# Tuning a minibinder against Comamonadaceae structural protein P5

The surface this binder covered on structural protein P5, from Comamonadaceae, was mostly helical. It mixed small nonpolar side chains and aromatic rings with several lysines, arginines and a glutamate. The starting 75-residue minibinder met it mainly with its second strand and first helix.

Target sequence: MAADQSSDPRFVVFEAPVWGLRALAKVLLSYSRKYGLRTPEAIVGRWAPPTENDTGAYARQVAKALAVGVGDVVDLENAGTLAVLVAAIVSHENGEQPYSSALIAQAVALALE

Starting binder: DIEVELFYKDGERLIIDIGDIEELRFLINFFAKRGVKFVRFDFEGKTYILDPEKNTLTESPSSDKSKFKDIRLYN

Backbone model:
Amino acid sequence: MAADQSSDPRFVVFEAPVWGLRALAKVLLSYSRKYGLRTPEAIVGRWAPPTENDTGAYARQVAKALAVGVGDVVDLENAGTLAVLVAAIVSHENGEQPYSSALIAQAVALALE
Amino acid sequence: DIEVELFYKDGERLIIDIGDIEELRFLINFFAKRGVKFVRFDFEGKTYILDPEKNTLTESPSSDKSKFKDIRLYN
Repeated sequence: MAADQSSDPRFVVFEAPVWGLRALAKVLLSYSRKYGLRTPEAIVGRWAPPTENDTGAYARQVAKALAVGVGDVVDLENAGTLAVLVAAIVSHENGEQPYSSALIAQAVALALE
Repeated sequence: DIEVELFYKDGERLIIDIGDIEELRFLINFFAKRGVKFVRFDFEGKTYILDPEKNTLTESPSSDKSKFKDIRLYN
């Protein structure tokens, strides 16, 4: 039936952050797909412009997580690469990584579907 | 997927894709921290303006503002 009985709070715990992580991943994919922003410095330059951020330090942290230079092209269509990029951004924004690698991978897979 | 347009305080504009309008709830804090002045999107034939810092949603050409979390976009 079309009746929505999918939520039973006693037995199902769903991690709401997966949708926020997917949304972040889709933002990053938009950068690559619509604007050709595919290097740590380009991505971070758009995500965290210098007016309110130390963009250089941010870009270096992201590049380090990806094991590339700040000017090296990365493939955001690669799930592993996108997951590392998402994880690095979350870690920088929060000062820690509150989300498991499995949750981030799930969100990235959803974003790439 | 839904296109949303980001207007930055420095005059930059970007169009991004999101899965649905509810995903904006999760992005709003990031947008506020990123110098996004407002977000524009179309939904059900109407145009909306989201102010991430104030968490307000205004229907254009409406002059009446509402908090984003007080307006139900889906469900």

On that strand, binder L14 and I16 lay against the target, while I15 and D17 made backbone hydrogen bonds. On the helix, binder F26, L27 and F30 covered target W19, G20, A23, V27, W47 and E93. Binder D1, E3, E12, D17 and E23 paired with basic target residues, and binder R34 with target E93.

All structures and binding effects described here were computed, with nothing measured in the lab. Each design added its mutations to the current lead, the best binder up to that point, and was compared with it.

## 1. G35->L

With G35->L, predicted binding was much weaker. Binder G35 sat in a loop with no lasting target contact, and the leucine variant could not be placed reliably on the target. No lost contact at that position explains this. Possibly the loop needed a backbone shape that glycine adopts more easily than leucine.

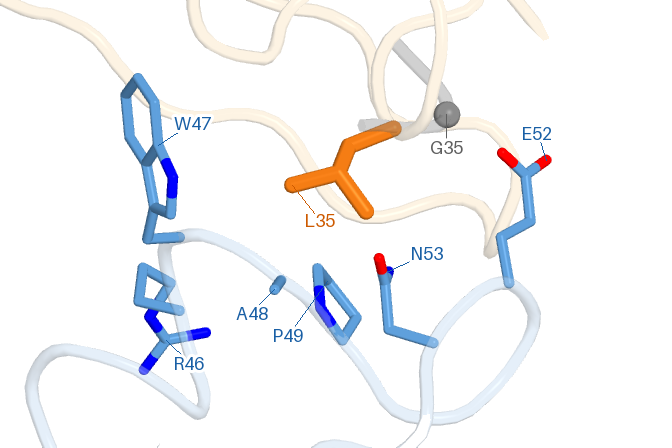
G35->L laid onto the earlier pose, with the old residue gray, the new one orange and target residues, including W47, P49 and N53, blue. Here and below, any dashes link polar atoms that lie close in one sampled model; the text follows the consensus of the predictions, so the two can differ.

## 2. E23->D

E23->D came out ahead in the prediction and became the current lead. In the binder's first helix, both glutamate and aspartate formed a salt bridge with target R22 and rested against target A23. The contacts therefore don't explain the gain, although a side chain one carbon shorter may give up less freedom when it pairs.

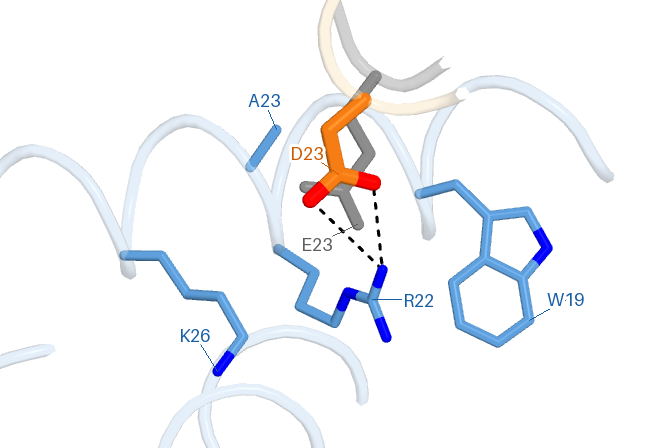
E23->D beside target W19, R22, A23 and K26.

## 3. F7->I and E12->K

The pair F7->I and E12->K was computed to be unfavorable and was dropped. Neither strand position had a steady target contact in the current lead, and afterward binder K12 only grazed target P50. The binder shifted, bringing its Y8 onto target P49, but its D1 lost target K26 and its L14 left target Y31 and Y35. This design alone cannot separate the two mutations.

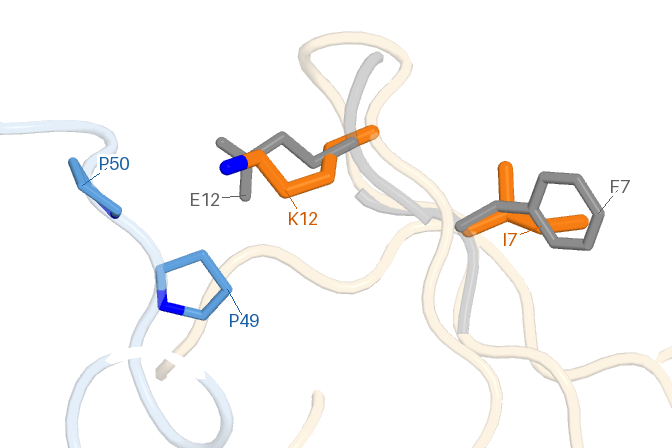
E12->K and F7->I with target P49 and P50, the old binder laid onto the new pose.

## 4. I15->M, D17->E and L27->P

Combining I15->M, D17->E and L27->P made predicted binding far weaker, leaving no trustworthy pose. Binder I15 and D17 had tied the second strand to target S30, K34 and Y35, while binder L27 covered target A23 and V27. Proline within a helix is a natural suspect because it cannot donate a backbone hydrogen bond, but the strand mutations may also have contributed.

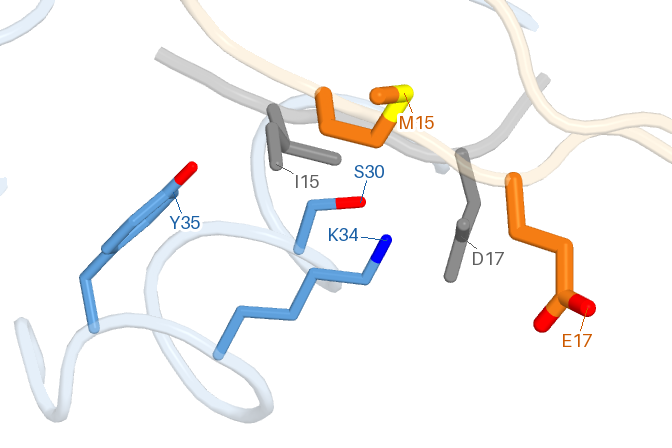
D17->E and I15->M near target S30, K34 and Y35.

## 5. L14->I, G19->Y and N29->K

Predicted binding was stronger with L14->I, G19->Y and N29->K, and all three were carried forward. Binder loop residue G19 had only brushed target R22 and K26. Tyrosine lay against both and reached target A111, hydrogen bonding to its backbone. Binder I14 kept target Y35 and R46 but gave up Y31, while helix position 29 stayed out of contact. The added aromatic surface is a plausible source of the gain, though it was not tested alone.

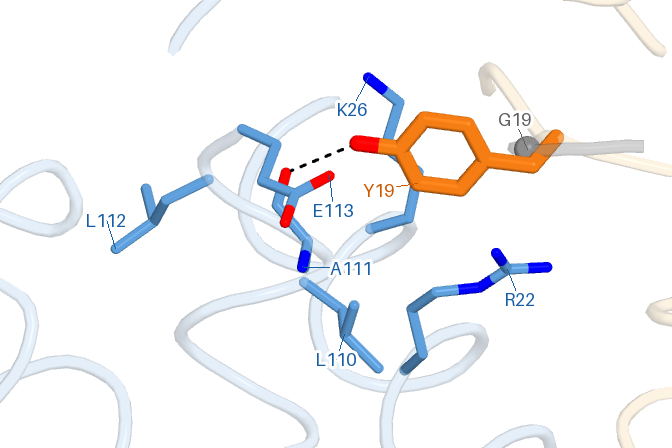
G19->Y with target R22, K26 and A111.

## 6. D23->H and L27->M

D23->H with L27->M fell far behind in the prediction, and no dependable pose emerged. Histidine removed the negative charge that had paired with target R22. Methionine put a longer, more flexible chain where leucine had met target A23 and V27. Either could have unsettled the binder helix against the target.

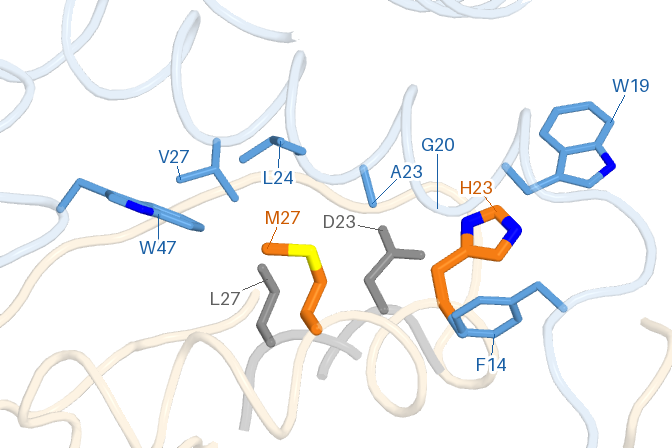
L27->M and D23->H among target W19, A23, L24, V27 and W47.

## 7. I16->Q and D20->E

I16->Q plus D20->E left predicted binding essentially unchanged, so the current lead stayed. Binder Q16 kept isoleucine's contact with target V27 and traded target S30 for a hydrogen bond to target Y31. Binder E20 formed a salt bridge with target R22, which aspartate had hardly reached. However, the pose moved and binder I14 and I15 lost their hold on target Y35, perhaps cancelling those gains.

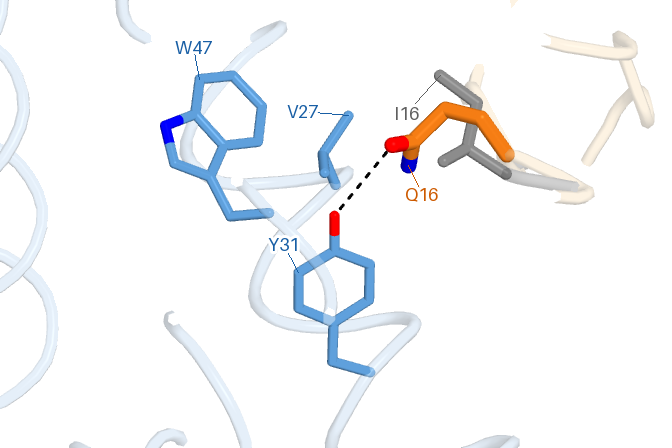
I16->Q with target V27, Y31 and W47, the old binder laid onto the new pose.

## 8. E12->K

On its own, E12->K weakened predicted binding. In the current lead, this second-strand glutamate formed a salt bridge with target R46. Lysine still touched that arginine but set two positive charges close together, which suggests repulsion. Farther away, binder Y19 lost target K26 and A111.

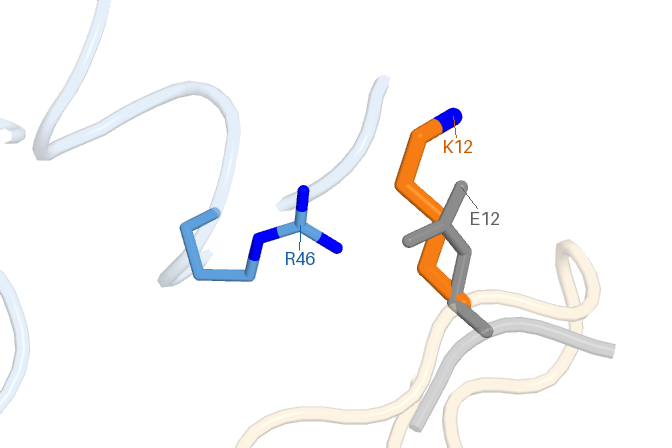
E12->K next to target R46.

## 9. D1->S, D23->E and K33->F

Together, D1->S, D23->E and K33->F were computed to be strongly unfavorable. Binder D1 and K33 had formed salt bridges with target K26 and E93, respectively; serine merely skimmed target K26, and phenylalanine target N53. Binder E23 still paired with target R22 but undid the mutation from design 2. The lost charge pairs probably added to that cost.

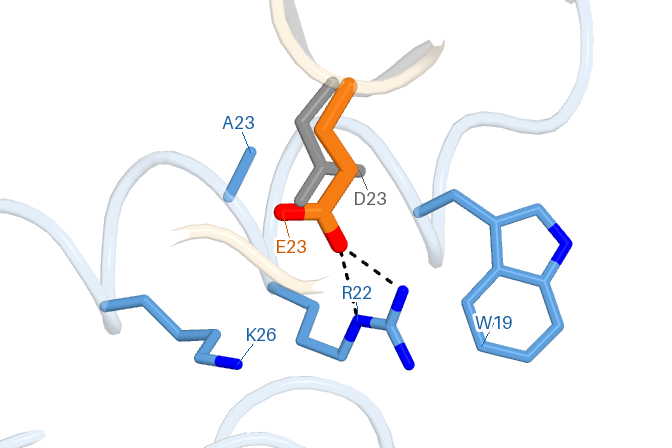
D23->E beside target W19, R22, A23 and K26.

## 10. F30->L and N75->Q

F30->L and N75->Q gave stronger predicted binding, and both joined the current lead. On the binder helix, leucine sat against target W47 and E93 just as phenylalanine had, while terminal position 75 made no steady contact either way. Binder Y8 gained a hydrogen bond to the backbone of target R46, and binder Y19 stopped resting on target A111. The smaller leucine may have fitted more comfortably, but its share is unknown.

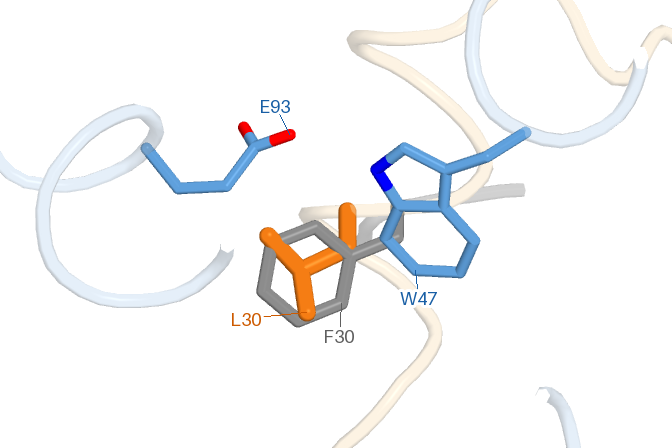
F30->L against target W47 and E93.

## 11. D1->M

D1->M came out behind in the prediction. At the binder's N-terminus, aspartate had formed a salt bridge with target K26, whereas methionine simply lay against it. With no other mutation involved, the likely reading is that nonpolar contact with this lysine was worth less than an opposite charge.

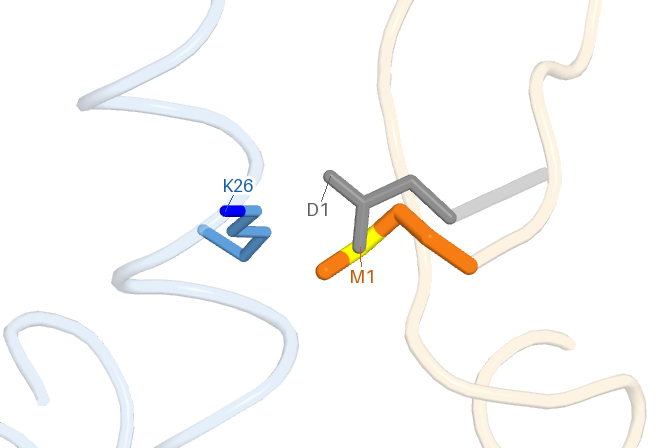
D1->M beside target K26.

## 12. E12->K

Applied to the updated current lead, E12->K was again computed to be unfavorable. Binder E12 had both leaned on target R46 and paired with its charge; this time lysine made no lasting target contact. A new backbone hydrogen bond between binder R34 and target N53 apparently did not compensate.

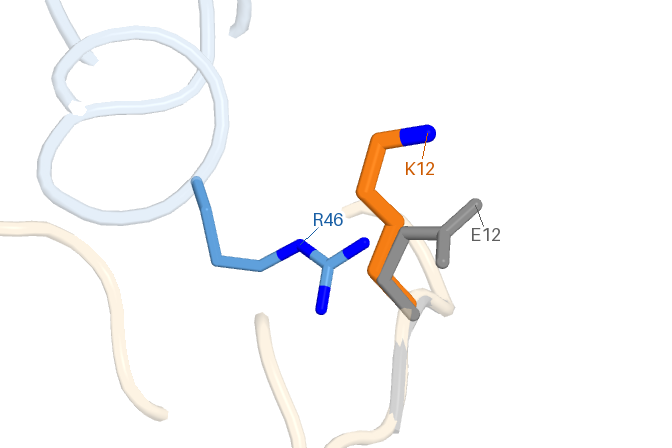
E12->K with target R46.

## 13. E12->K, R13->E and P61->K

Predicted binding was weaker with E12->K, R13->E and P61->K. The salt bridge to target R46 disappeared, and binder Y8 no longer rested on that arginine. Binder positions 13, on the strand, and 61, in a loop, had no steady contact before or after. Moving the acid one residue along did not restore the pairing, probably because neighbors on a strand point in opposite directions.

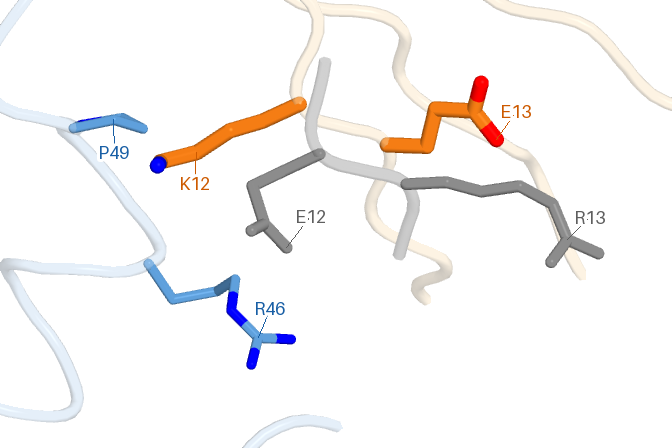
E12->K and R13->E with target R46 and P49.

## 14. D17->E and L27->F

D17->E with L27->F produced much weaker predicted binding. Binder E17 retained the salt bridge to target K34 but lost the backbone hydrogen bond to target S30. Binder F27 reached beyond target A23 and V27 to L24 and W47. Meanwhile the pose shifted and binder Y8 let go of target R46. The larger side chains may have pushed the binder out of register even while touching more locally.

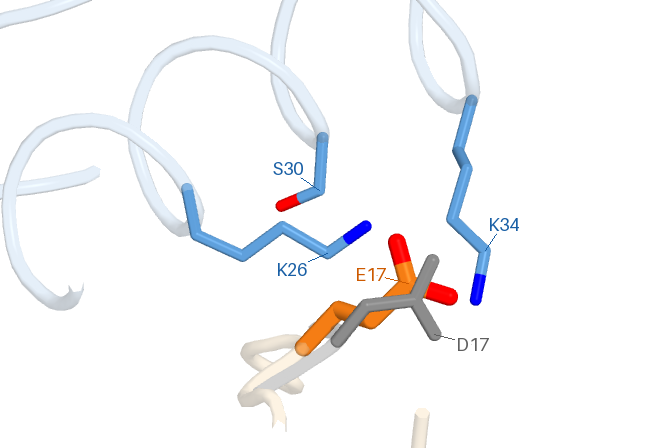
D17->E near target K26, S30 and K34.

## 15. E3->Y and D10->E

The design carrying E3->Y and D10->E landed far behind in the prediction and had no reliable placement. Tyrosine removed the first-strand charge that had paired with target K34. Glutamate kept the charge of binder D10 but lengthened a loop residue resting on target T51. The lost salt bridge is a reasonable explanation, though neither mutation was isolated.

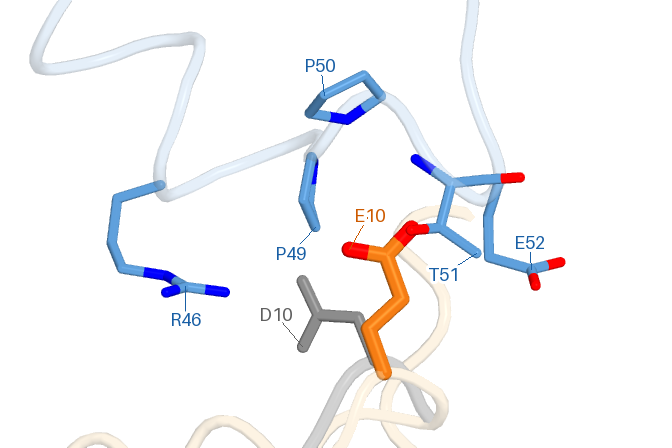
D10->E laid onto the earlier pose, near target R46, P49, P50, T51 and E52.

## 16. K9->E and I15->L

K9->E and I15->L were computed to be highly unfavorable. Binder loop residue K9 had lightly touched target E52, and glutamate, possibly repelled, did not. Binder L15 preserved the backbone hydrogen bond to target Y35 and added contact with target K34. These modest local changes hardly explain so large a drop, although binder Y8 also lost target P49 and its hydrogen bond to target R46.

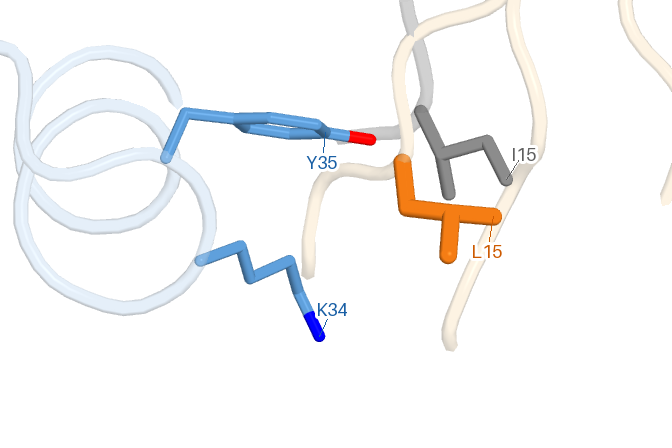
I15->L beside target K34 and Y35.

## 17. E12->A and R34->H

E12->A with R34->H came out ahead in the prediction and became the current lead. On the binder helix, H34 kept arginine's contacts with target W47, A48 and N53, and replaced the salt bridge to target E93 with a hydrogen bond. Binder A12 scarcely reached target R46, which in this design paired with binder D10. The compact ring may have suited the site, but the gain belongs to the pair. Evidently an acid at binder position 12 was dispensable here.

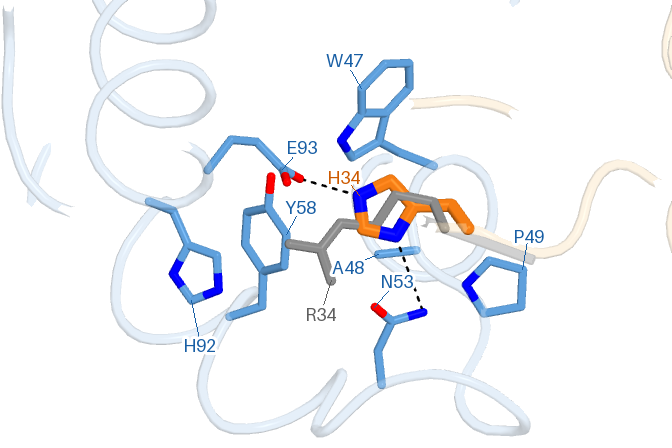
R34->H among target W47, A48, N53 and E93.

## 18. I18->D and L30->F

Predicted binding became far weaker with I18->D and L30->F. Binder I18 had only grazed target K26, and aspartate made a backbone hydrogen bond to it. However, binder D1 and E3 lost their salt bridges to target K26 and K34. Binder F30 still met target W47 and E93. Putting a charge at a nonpolar strand position may have disturbed the binder, and restoring the bulkier ring may also have cost something.

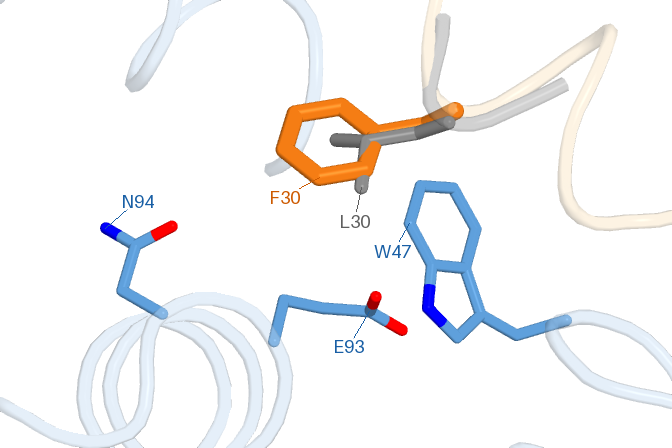
L30->F with target W47, E93 and N94.

## 19. A12->Y and D23->L

A12->Y and D23->L were computed to be very unfavorable, with no credible pose. Tyrosine added bulk near target R46, while leucine removed the charge that had paired with target R22. The result echoed design 6 and suggests that binder position 23 needed its acid, although both designs carried a second mutation.

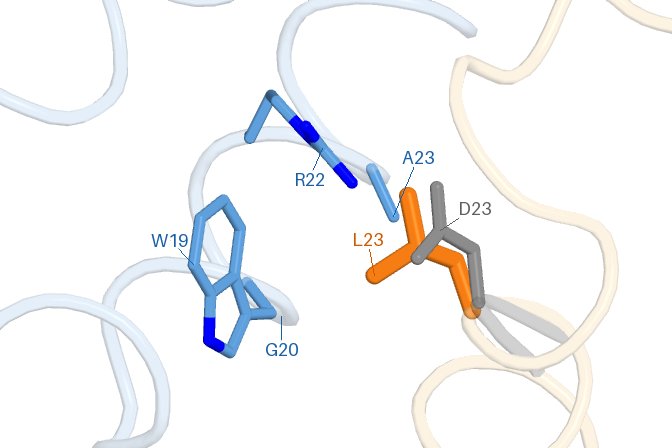
D23->L laid onto the earlier pose, near target W19, G20, R22 and A23.

## The final binder

Design 17 was the best overall, with a confidently modelled interface and much stronger predicted binding than the start. It carried E12->A, L14->I, G19->Y, E23->D, N29->K, F30->L, R34->H and N75->Q.

Final sequence: DIEVELFYKDGARIIIDIYDIEDLRFLIKLFAKHGVKFVRFDFEGKTYILDPEKNTLTESPSSDKSKFKDIRLYQ

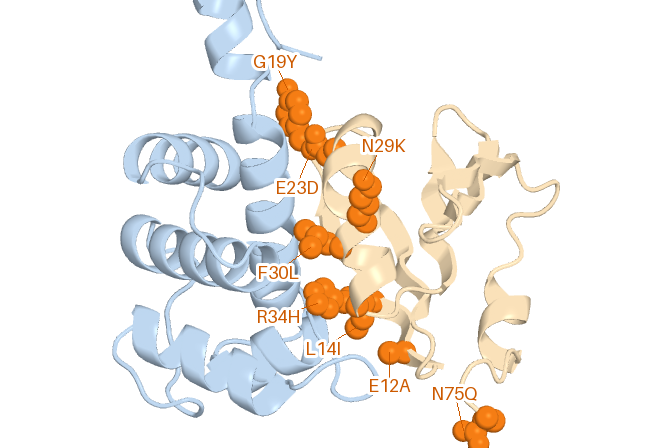
The final complex, with the target pale blue, the binder pale orange and side chains that differ from the start as orange spheres.

## What this target wants from a binder

The predictions favored acids facing the target's basic residues: binder D1 for target K26, binder E3 and D17 for target K34, and binder D23 for target R22, where aspartate beat glutamate. Target R46 could pair with binder D10 or E12.

The favored strand arrangement placed branched nonpolar binder residues I14, I15 and I16 along target V27, S30, K34, Y35 and R46, with backbone hydrogen bonds to target Y35 and S30. Binder Y8 added aromatic contact with target R46 and P49, and binder Y19 with target R22.

On the helix, binder F26 covered target W19 and G20, while medium-sized binder L27 and L30 met target A23 and W47. Binder K33 and H34 supplied a charge partner and a hydrogen bond for target E93.

Single mutations argued against lysine at binder position 12, methionine at 1 and leucine in place of G35. Less certainly, because the mutations came in groups, the predictions also favored keeping the acids at binder positions 3 and 23, and avoiding glutamate at 17, aspartate at 18, and proline, methionine or phenylalanine at 27.